# Fitting a minibinder to a Pedobacter DUF5655 protein

A methionine sits on a loop of the DUF5655 domain-containing protein from Pedobacter, offering a flexible, oily side chain beside a set of beta strands. Those strands and their neighboring loops form the site for a 69-residue helical minibinder. Every structure and outcome here reflects a computed view of the interface, not a lab measurement.

Target sequence: MNQSEKATAGFLQNKSATSIALFRQLTATLLKIGNVEYHAGKTMIAFSGRINFAYVIQMGKDFIDVVLPFKQPYEDNLCFRKIKAVLGSDDYNHHLRIYHPDDLNEEVISYLKIAYENGK

Starting binder: MSAEVRRLIEGGSAEDSIAYLRNALDAGGLSEQDIADLRELFTSIFKKHGSKVYNDVQEYSIRLQQLDD

Modelled complex:
């Protein structure tokens, strides 16, 4: 088990079975999109190609929270629960909350693809 | 915190600035002034180093925003 896998296992150790299943579904979706790696830091898991493009920032009892940084706010979309401008940058942190595998729908996957393209 | 942040903004390396930001966030117990100082440091890292440090600081933008919650 490499350092990334060991750190990820540690991060997941106290998480609910439901949130772990949602994390695994998200990971599988991203791996279908492209060459993606992930690693756990102290407070979150980051997904990367050449640079980081998606983050799991919270794993609750029955949901996961995901952040996608984009260079514009996609405000015409209901899938993002909030969008926060990054001070001093052109980035906007877009927040998704996933309660169920069906929430990884066509619209959400289209934004995951945009995020992946930014990070490959 | 304010004096060290000023020194880092004026002449700190990317590595020293990122380490300071990470350590302060990890330690916790941040006042509102501390948070403002760290936001200023974060902004300077982006301005001075651009895409070179993007991975290193992108995560910290999220952590800093979580402090507003």
């Amino acid at each position: 088990m490499n350092q990334s896998e060991k750190a990820t296992a540690g991060f997941l150790q106290n998480k609910s079975a439901t949130s772990i299943a949602l994390f695994r579904q998200l990971t599988a979706t991203l791996l279908k999109i492209g060459n993606v790696e992930y690693h756990a830091g102290k407070t979150m898991i980051a997904f990367s190609g050449r640079i980081n493009f998606a983050y799991v920032i919270q794993m609750g009892k029955d949901f996961i929270d995901v952040v996608l940084p984009f260079k514009q706010p996609y405000e015409d979309n209901l899938c993002f629960r909030k969008i926060k401008a990054v001070l001093g940058s052109d980035d906007y942190n877009h927040h998704l909350r996933i309660y169920h595998p069906d929430d990884l729908n066509e619209e959400v996957i289209s934004y995951l693809k945009i995020a992946y393209e930014n990070g490959k | 915190m304010s004096a060290e942040v000023r020194r880092l903004i004026e002449g700190g390396s990317a590595e020293d600035s990122i380490a300071y930001l990470r350590n302060a966030l990890d330690a916790g117990g941040l006042s509102e002034q501390d948070i403002a100082d760290l936001r200023e440091l974060f902004t300077s890292i982006f301005k001075k180093h651009g895409s070179k440090v993007y991975n290193d600081v992108q995560e910290y933008s999220i952590r800093l925003q979580q402090l507003d919650d």

At the start, binder helix 4 makes most of the contacts, reaching the strands and the target's methionine, M44. Helix 3 touches target V86, and helix 2 touches target K42. Each variant makes one replacement in the current lead, the best design so far, and is compared with it.

## 1. T43→V

Suppose T43→V is introduced. What happens to binding?

Result: Predicted binding increases.

On binder helix 3, threonine only grazes target L87 and G88, whereas valine packs against both. Trading a hydroxyl for a methyl probably suits the nonpolar leucine. Elsewhere, binder E59 gains contact with target Y55, and binder N55 stops packing against target N52. This variant becomes the current lead.

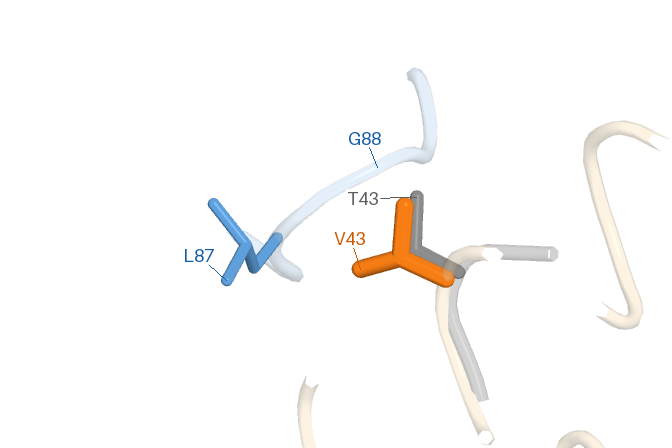
T43→V beside target L87 and G88, with the old side chain gray, the new one orange and target residues blue. Throughout, dashed lines are the polar contacts of just the one model drawn; only those that persist from model to model count as bonds in the text.

## 2. D69→E

If D69→E were made, would binding suffer?

Result: No, it is predicted to hold steady.

The binder's last residue, D69, forms salt bridges with target K82 and K84. The longer glutamate keeps the charge but pairs only with K82, suggesting that the second bridge adds little. Aspartate stays.

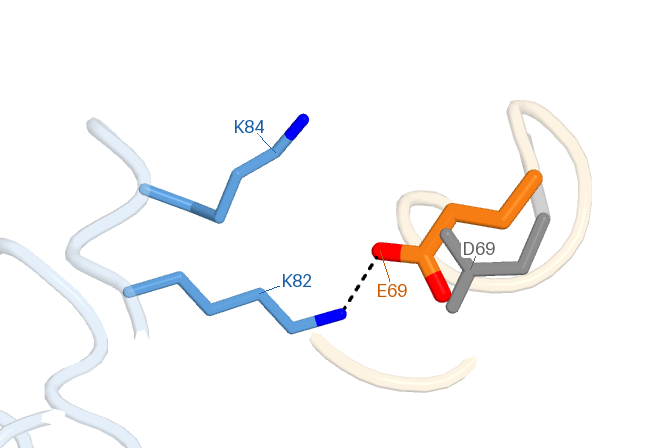
D69→E with target K82 and K84.

## 3. I62→V

With I62→V, should we expect the binder to improve?

Result: No, expect a decline.

I62, on binder helix 4, rests against a hydrophobic cluster of target M44, Y55 and V67. Valine touches the same residues, but with one carbon fewer it probably fills the space less snugly. Isoleucine is retained.

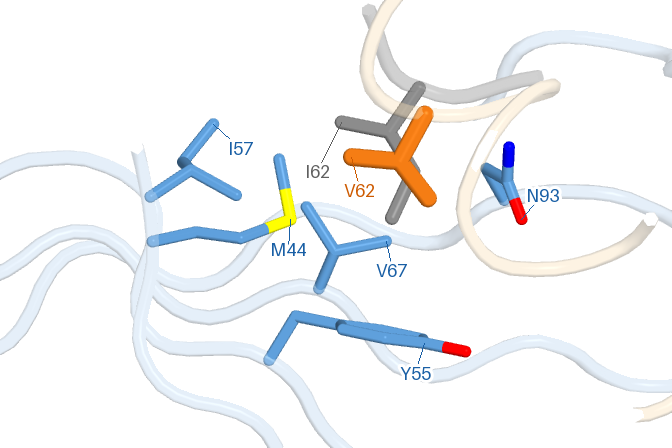
I62→V among target M44, Y55, I57, V67 and N93.

## 4. I62→A

Is I62→A expected to enhance or reduce affinity?

Result: It is expected to reduce it greatly.

Alanine leaves only a methyl where isoleucine meets target M44, Y55 and V67. This variant cannot be placed reliably on the target, so its contacts are unknown. Together with the valine result, it suggests that the cost grows as nonpolar bulk is removed. The current lead keeps I62.

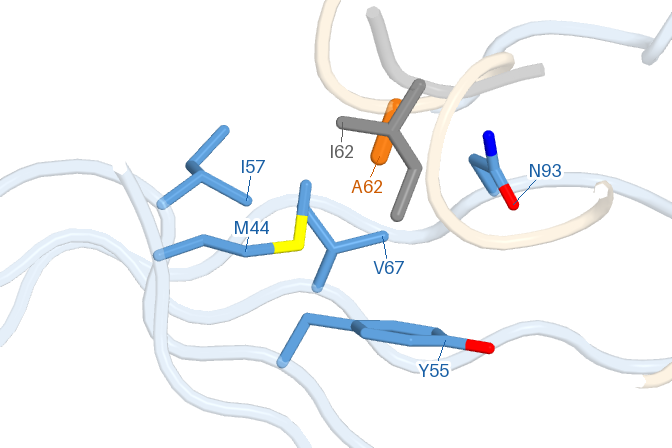
I62→A with target M44, Y55, I57, V67 and N93.

## 5. R63→M

What happens to binding when R63→M goes in?

Result: Predicted binding decreases.

R63, also on binder helix 4, lies against target M44. Methionine only brushes target T43 and M44. Although arginine is charged, its long hydrocarbon stem can cover a nonpolar neighbor, and it appears to fit better here. The replacement is dropped.

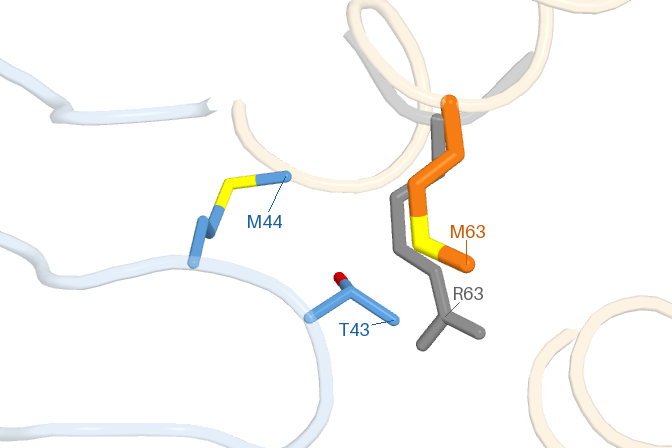
R63→M near target T43 and M44.

## 6. F46→V

Would binding suffer if F46→V were made?

Result: No, it is predicted to improve by a wide margin.

The phenylalanine on binder helix 3 makes only glancing contact with target G88, while valine settles against target S89. A compact side chain may let the helix sit more comfortably against this loop.

The wider interface shifts too. Binder N55 packs against target N52 instead of I51, and hydrogen bonds disappear between binder Y54 and target D91 and between the binder's D26 backbone and target K42. V46 joins V43 in the current lead.

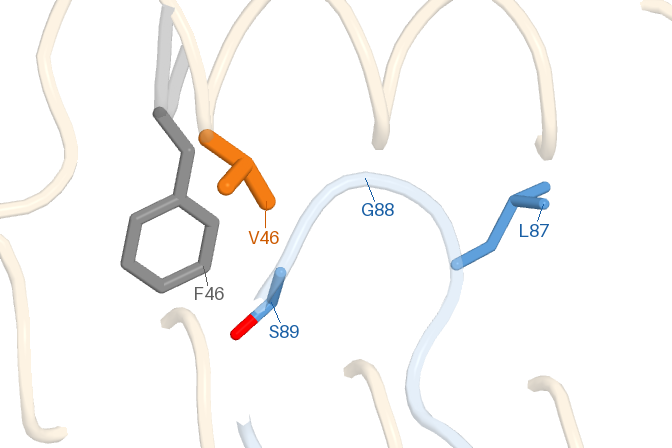
F46→V beside target L87, G88 and S89.

## 7. R39→K

If we introduce R39→K, should the binder improve?

Result: No, expect no meaningful change.

On binder helix 3, arginine skims target L87. Lysine keeps the positive charge and packs against that leucine, as binder F42 now does too. The added contact brings no clear benefit, so R39 stays.

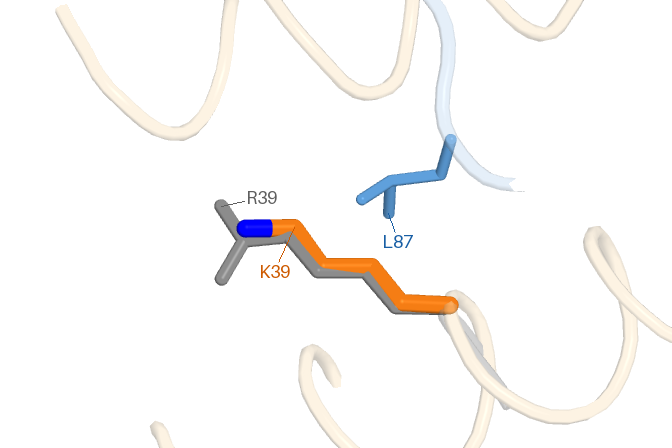
R39→K next to target L87.

## 8. R63→F

Should R63→F raise or lower affinity?

Result: It is expected to lower it sharply.

Arginine's contact with target M44 disappears, and the rigid phenylalanine ring finds no consistent partner. Binder D26, F42 and V46 also lose their packing against target K42, V86 and S89, respectively, while binder E15 picks up target G41 and K42. Such scattered changes suggest that the whole binder shifts. The current lead stands.

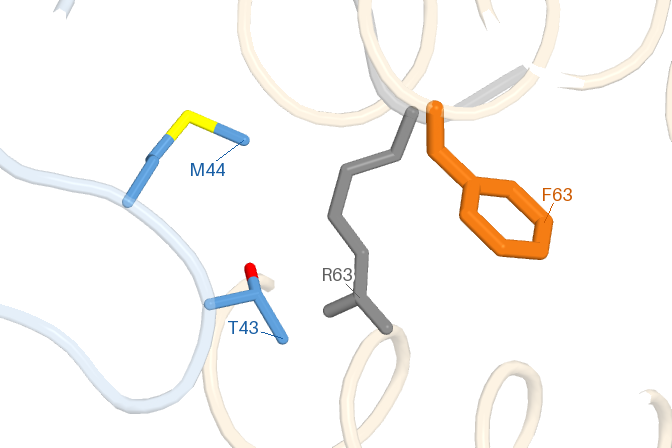
R63→F near target T43 and M44.

## 9. Q66→W

Say Q66→W is introduced. How does binding respond?

Result: Modelled binding decreases.

Q66, on binder helix 4, hardly reaches target I57. Tryptophan spreads across target T43, M44 and I57, but binder Q58 loses its packing against target P69. Accommodating the large ring may disturb the fit farther along the helix. Glutamine is kept.

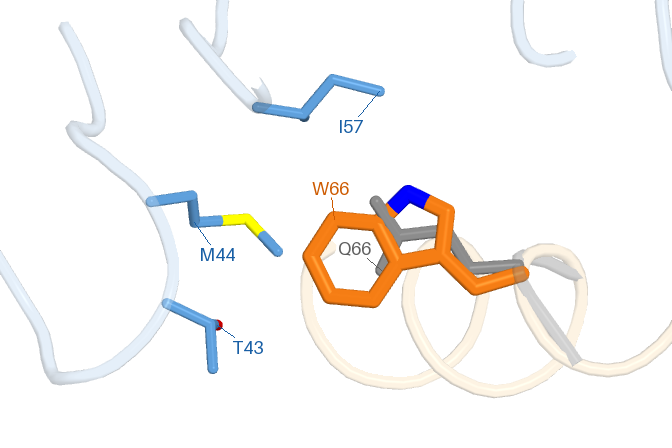
Q66→W with target T43, M44 and I57.

## 10. Q65→W

If Q65→W were made, would binding suffer?

Result: Yes, it is predicted to suffer badly.

From binder helix 4, Q65 lies against target K84 and hydrogen-bonds to target N93 and the backbone of A85. Tryptophan gives these up to rest on target V86 and L87. It cannot both donate and accept hydrogen bonds as the amide does, which probably explains part of the decline.

Binder V43 and V46 also lose their packing against target L87 and S89, and contacts around binder Y54 and N55 rearrange. Q65 stays.

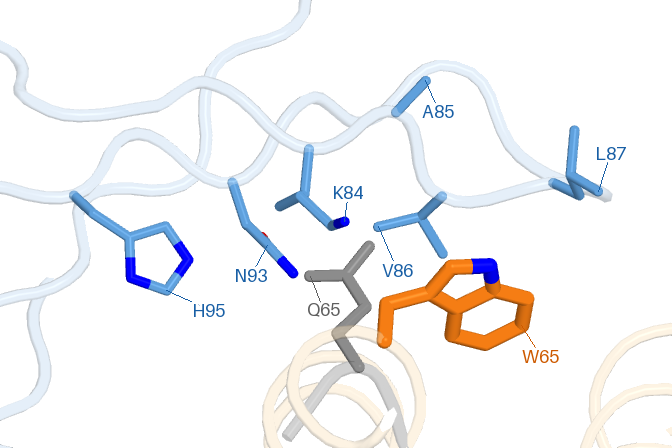
Q65→W among target K84, A85, V86, L87, N93 and H95.

## 11. V43→R

Should we expect a better binder from V43→R?

Result: No, expect about the same.

Valine touches target L87 and G88, and arginine keeps only L87. Meanwhile, binder V46 picks up target G88, and binder F42 reaches target L87. Both valine and arginine pack against the leucine that threonine only grazes, so that contact may matter more than overall polarity. The current lead keeps valine.

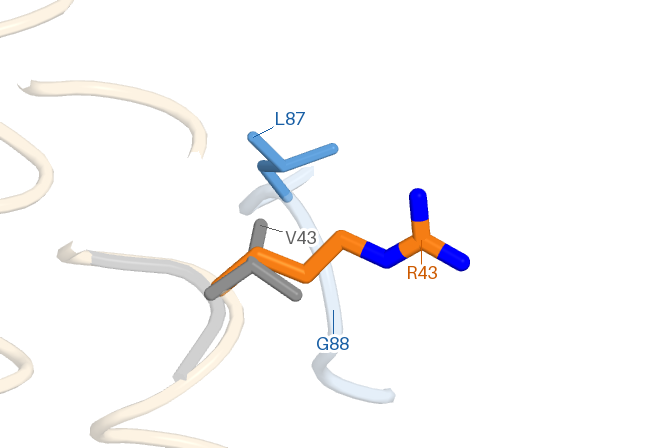
V43→R beside target L87 and G88.

## 12. D69→S

Is D69→S expected to enhance or reduce affinity?

Result: It is expected to do neither.

Serine removes the side-chain charge at the binder's tail, giving up the salt bridges to target K82 and K84 without forming any lasting contact. As with glutamate, the bridges seem dispensable, perhaps because a chain end is mobile and exposed to water. D69 remains.

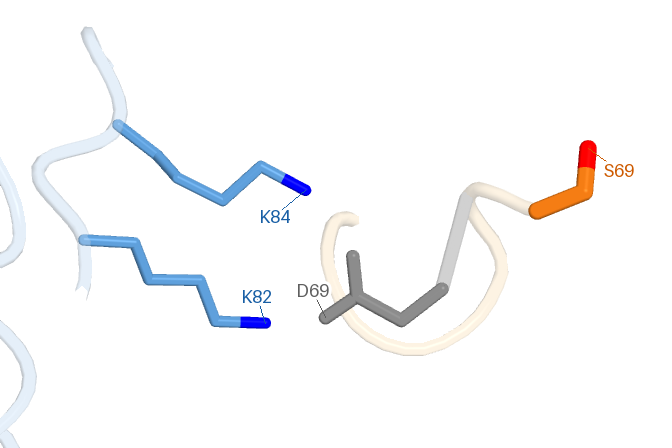
D69→S with target K82 and K84.

## 13. Y54→P

What happens to binding with Y54→P?

Result: Predicted binding increases.

Y54, on binder helix 4, leans on target I51, which proline scarcely touches. The contacts do not explain the gain. Proline restricts the backbone and often disrupts helices, so this outcome should not be assumed for other helical positions. P54 is carried forward with V43 and V46.

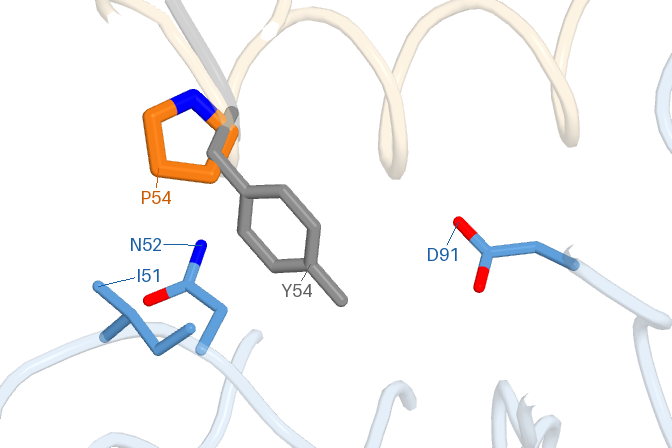
Y54→P near target I51, N52 and D91.

## 14. R39→W

Would R39→W hurt binding?

Result: No, binding is predicted to hold steady.

In the current lead, binder R39 now rests against target L87, and tryptophan does the same. The large ring finds no additional partner, suggesting that arginine already supplies what this spot can use. It is not adopted.

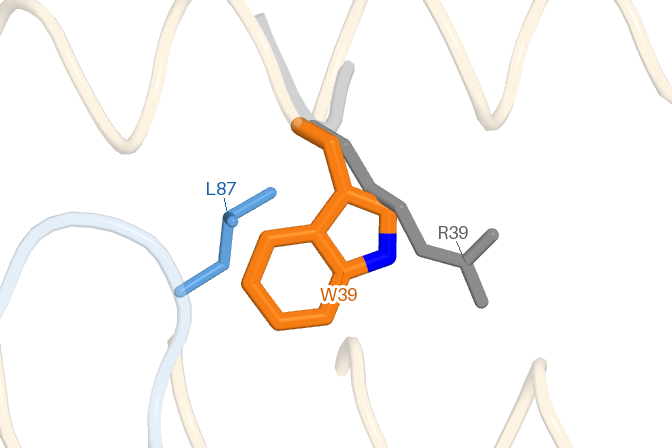
R39→W next to target L87.

## 15. R63→L

If we introduce R63→L, should the binder improve?

Result: No, expect a steep decline.

Leucine keeps arginine's contact with target M44 and adds target T43. However, binder Q58 loses its hydrogen bond to the target's N52 backbone, while binder N55 gains contact with target I51. Methionine, phenylalanine and leucine all fall short here, so arginine's reach or charge may matter in a way the local contacts do not reveal. R63 stays.

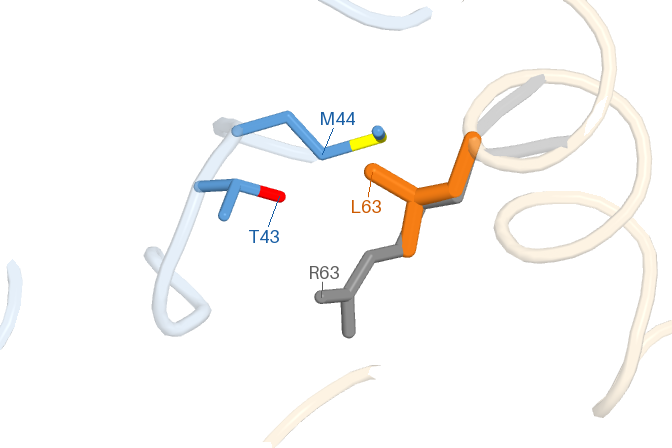
R63→L near target T43 and M44.

## 16. R39→K

With P54 in the binder, is R39→K expected to enhance or reduce affinity?

Result: Neither effect is expected.

Arginine and lysine both lie against target L87, though this variant loses the hydrogen bond between the binder's Q65 backbone and target K84. Position 39 again appears tolerant of a different large side chain. The current lead is unchanged.

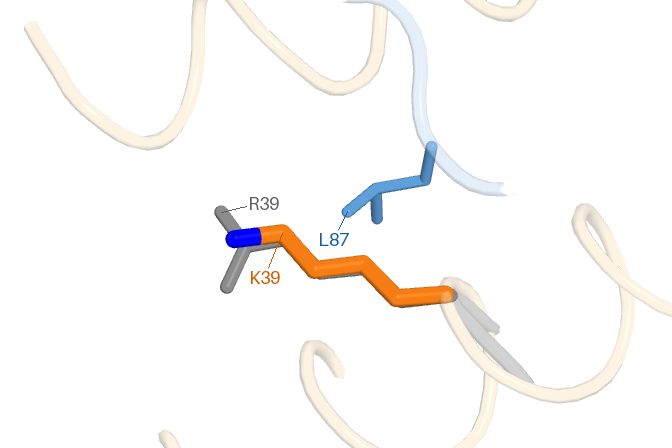
R39→K alongside target L87.

## The best design

The best design carries T43→V/F46→V/Y54→P. It ranks far above the start, and its interface is predicted with confidence.

Final binder: MSAEVRRLIEGGSAEDSIAYLRNALDAGGLSEQDIADLRELFVSIVKKHGSKVPNDVQEYSIRLQQLDD

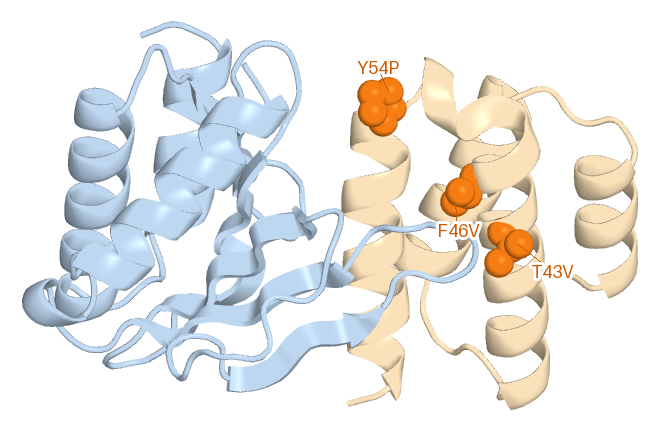
The whole final complex, with the target pale blue, the binder pale orange and the side chains of T43→V/F46→V/Y54→P as orange spheres.

## What this target wants from a binder

The predictions favor an interface built around binder helix 4. Position 62 calls for isoleucine's nonpolar bulk against target M44, Y55 and V67, and position 63 favors arginine beside target M44. Glutamine at 65 supplies hydrogen bonds to target K84, A85 and N93. Binder N55, Q58 and S61 add further hydrogen bonds, though no variant tests them.

On binder helix 3, the predictions favor a compact valine at 46 against target S89, and a side chain at 43 that packs against target L87, with valine and arginine about equal. Binder positions 39 and 69 tolerate the replacements tried, and proline beats tyrosine at 54 for unclear reasons.

The changes to avoid in the binder are shrinking I62, making R63 hydrophobic and placing tryptophan at 65 or 66. On this target, added nonpolar contact can come with weaker predicted binding, so each replacement is best judged by how the whole interface responds.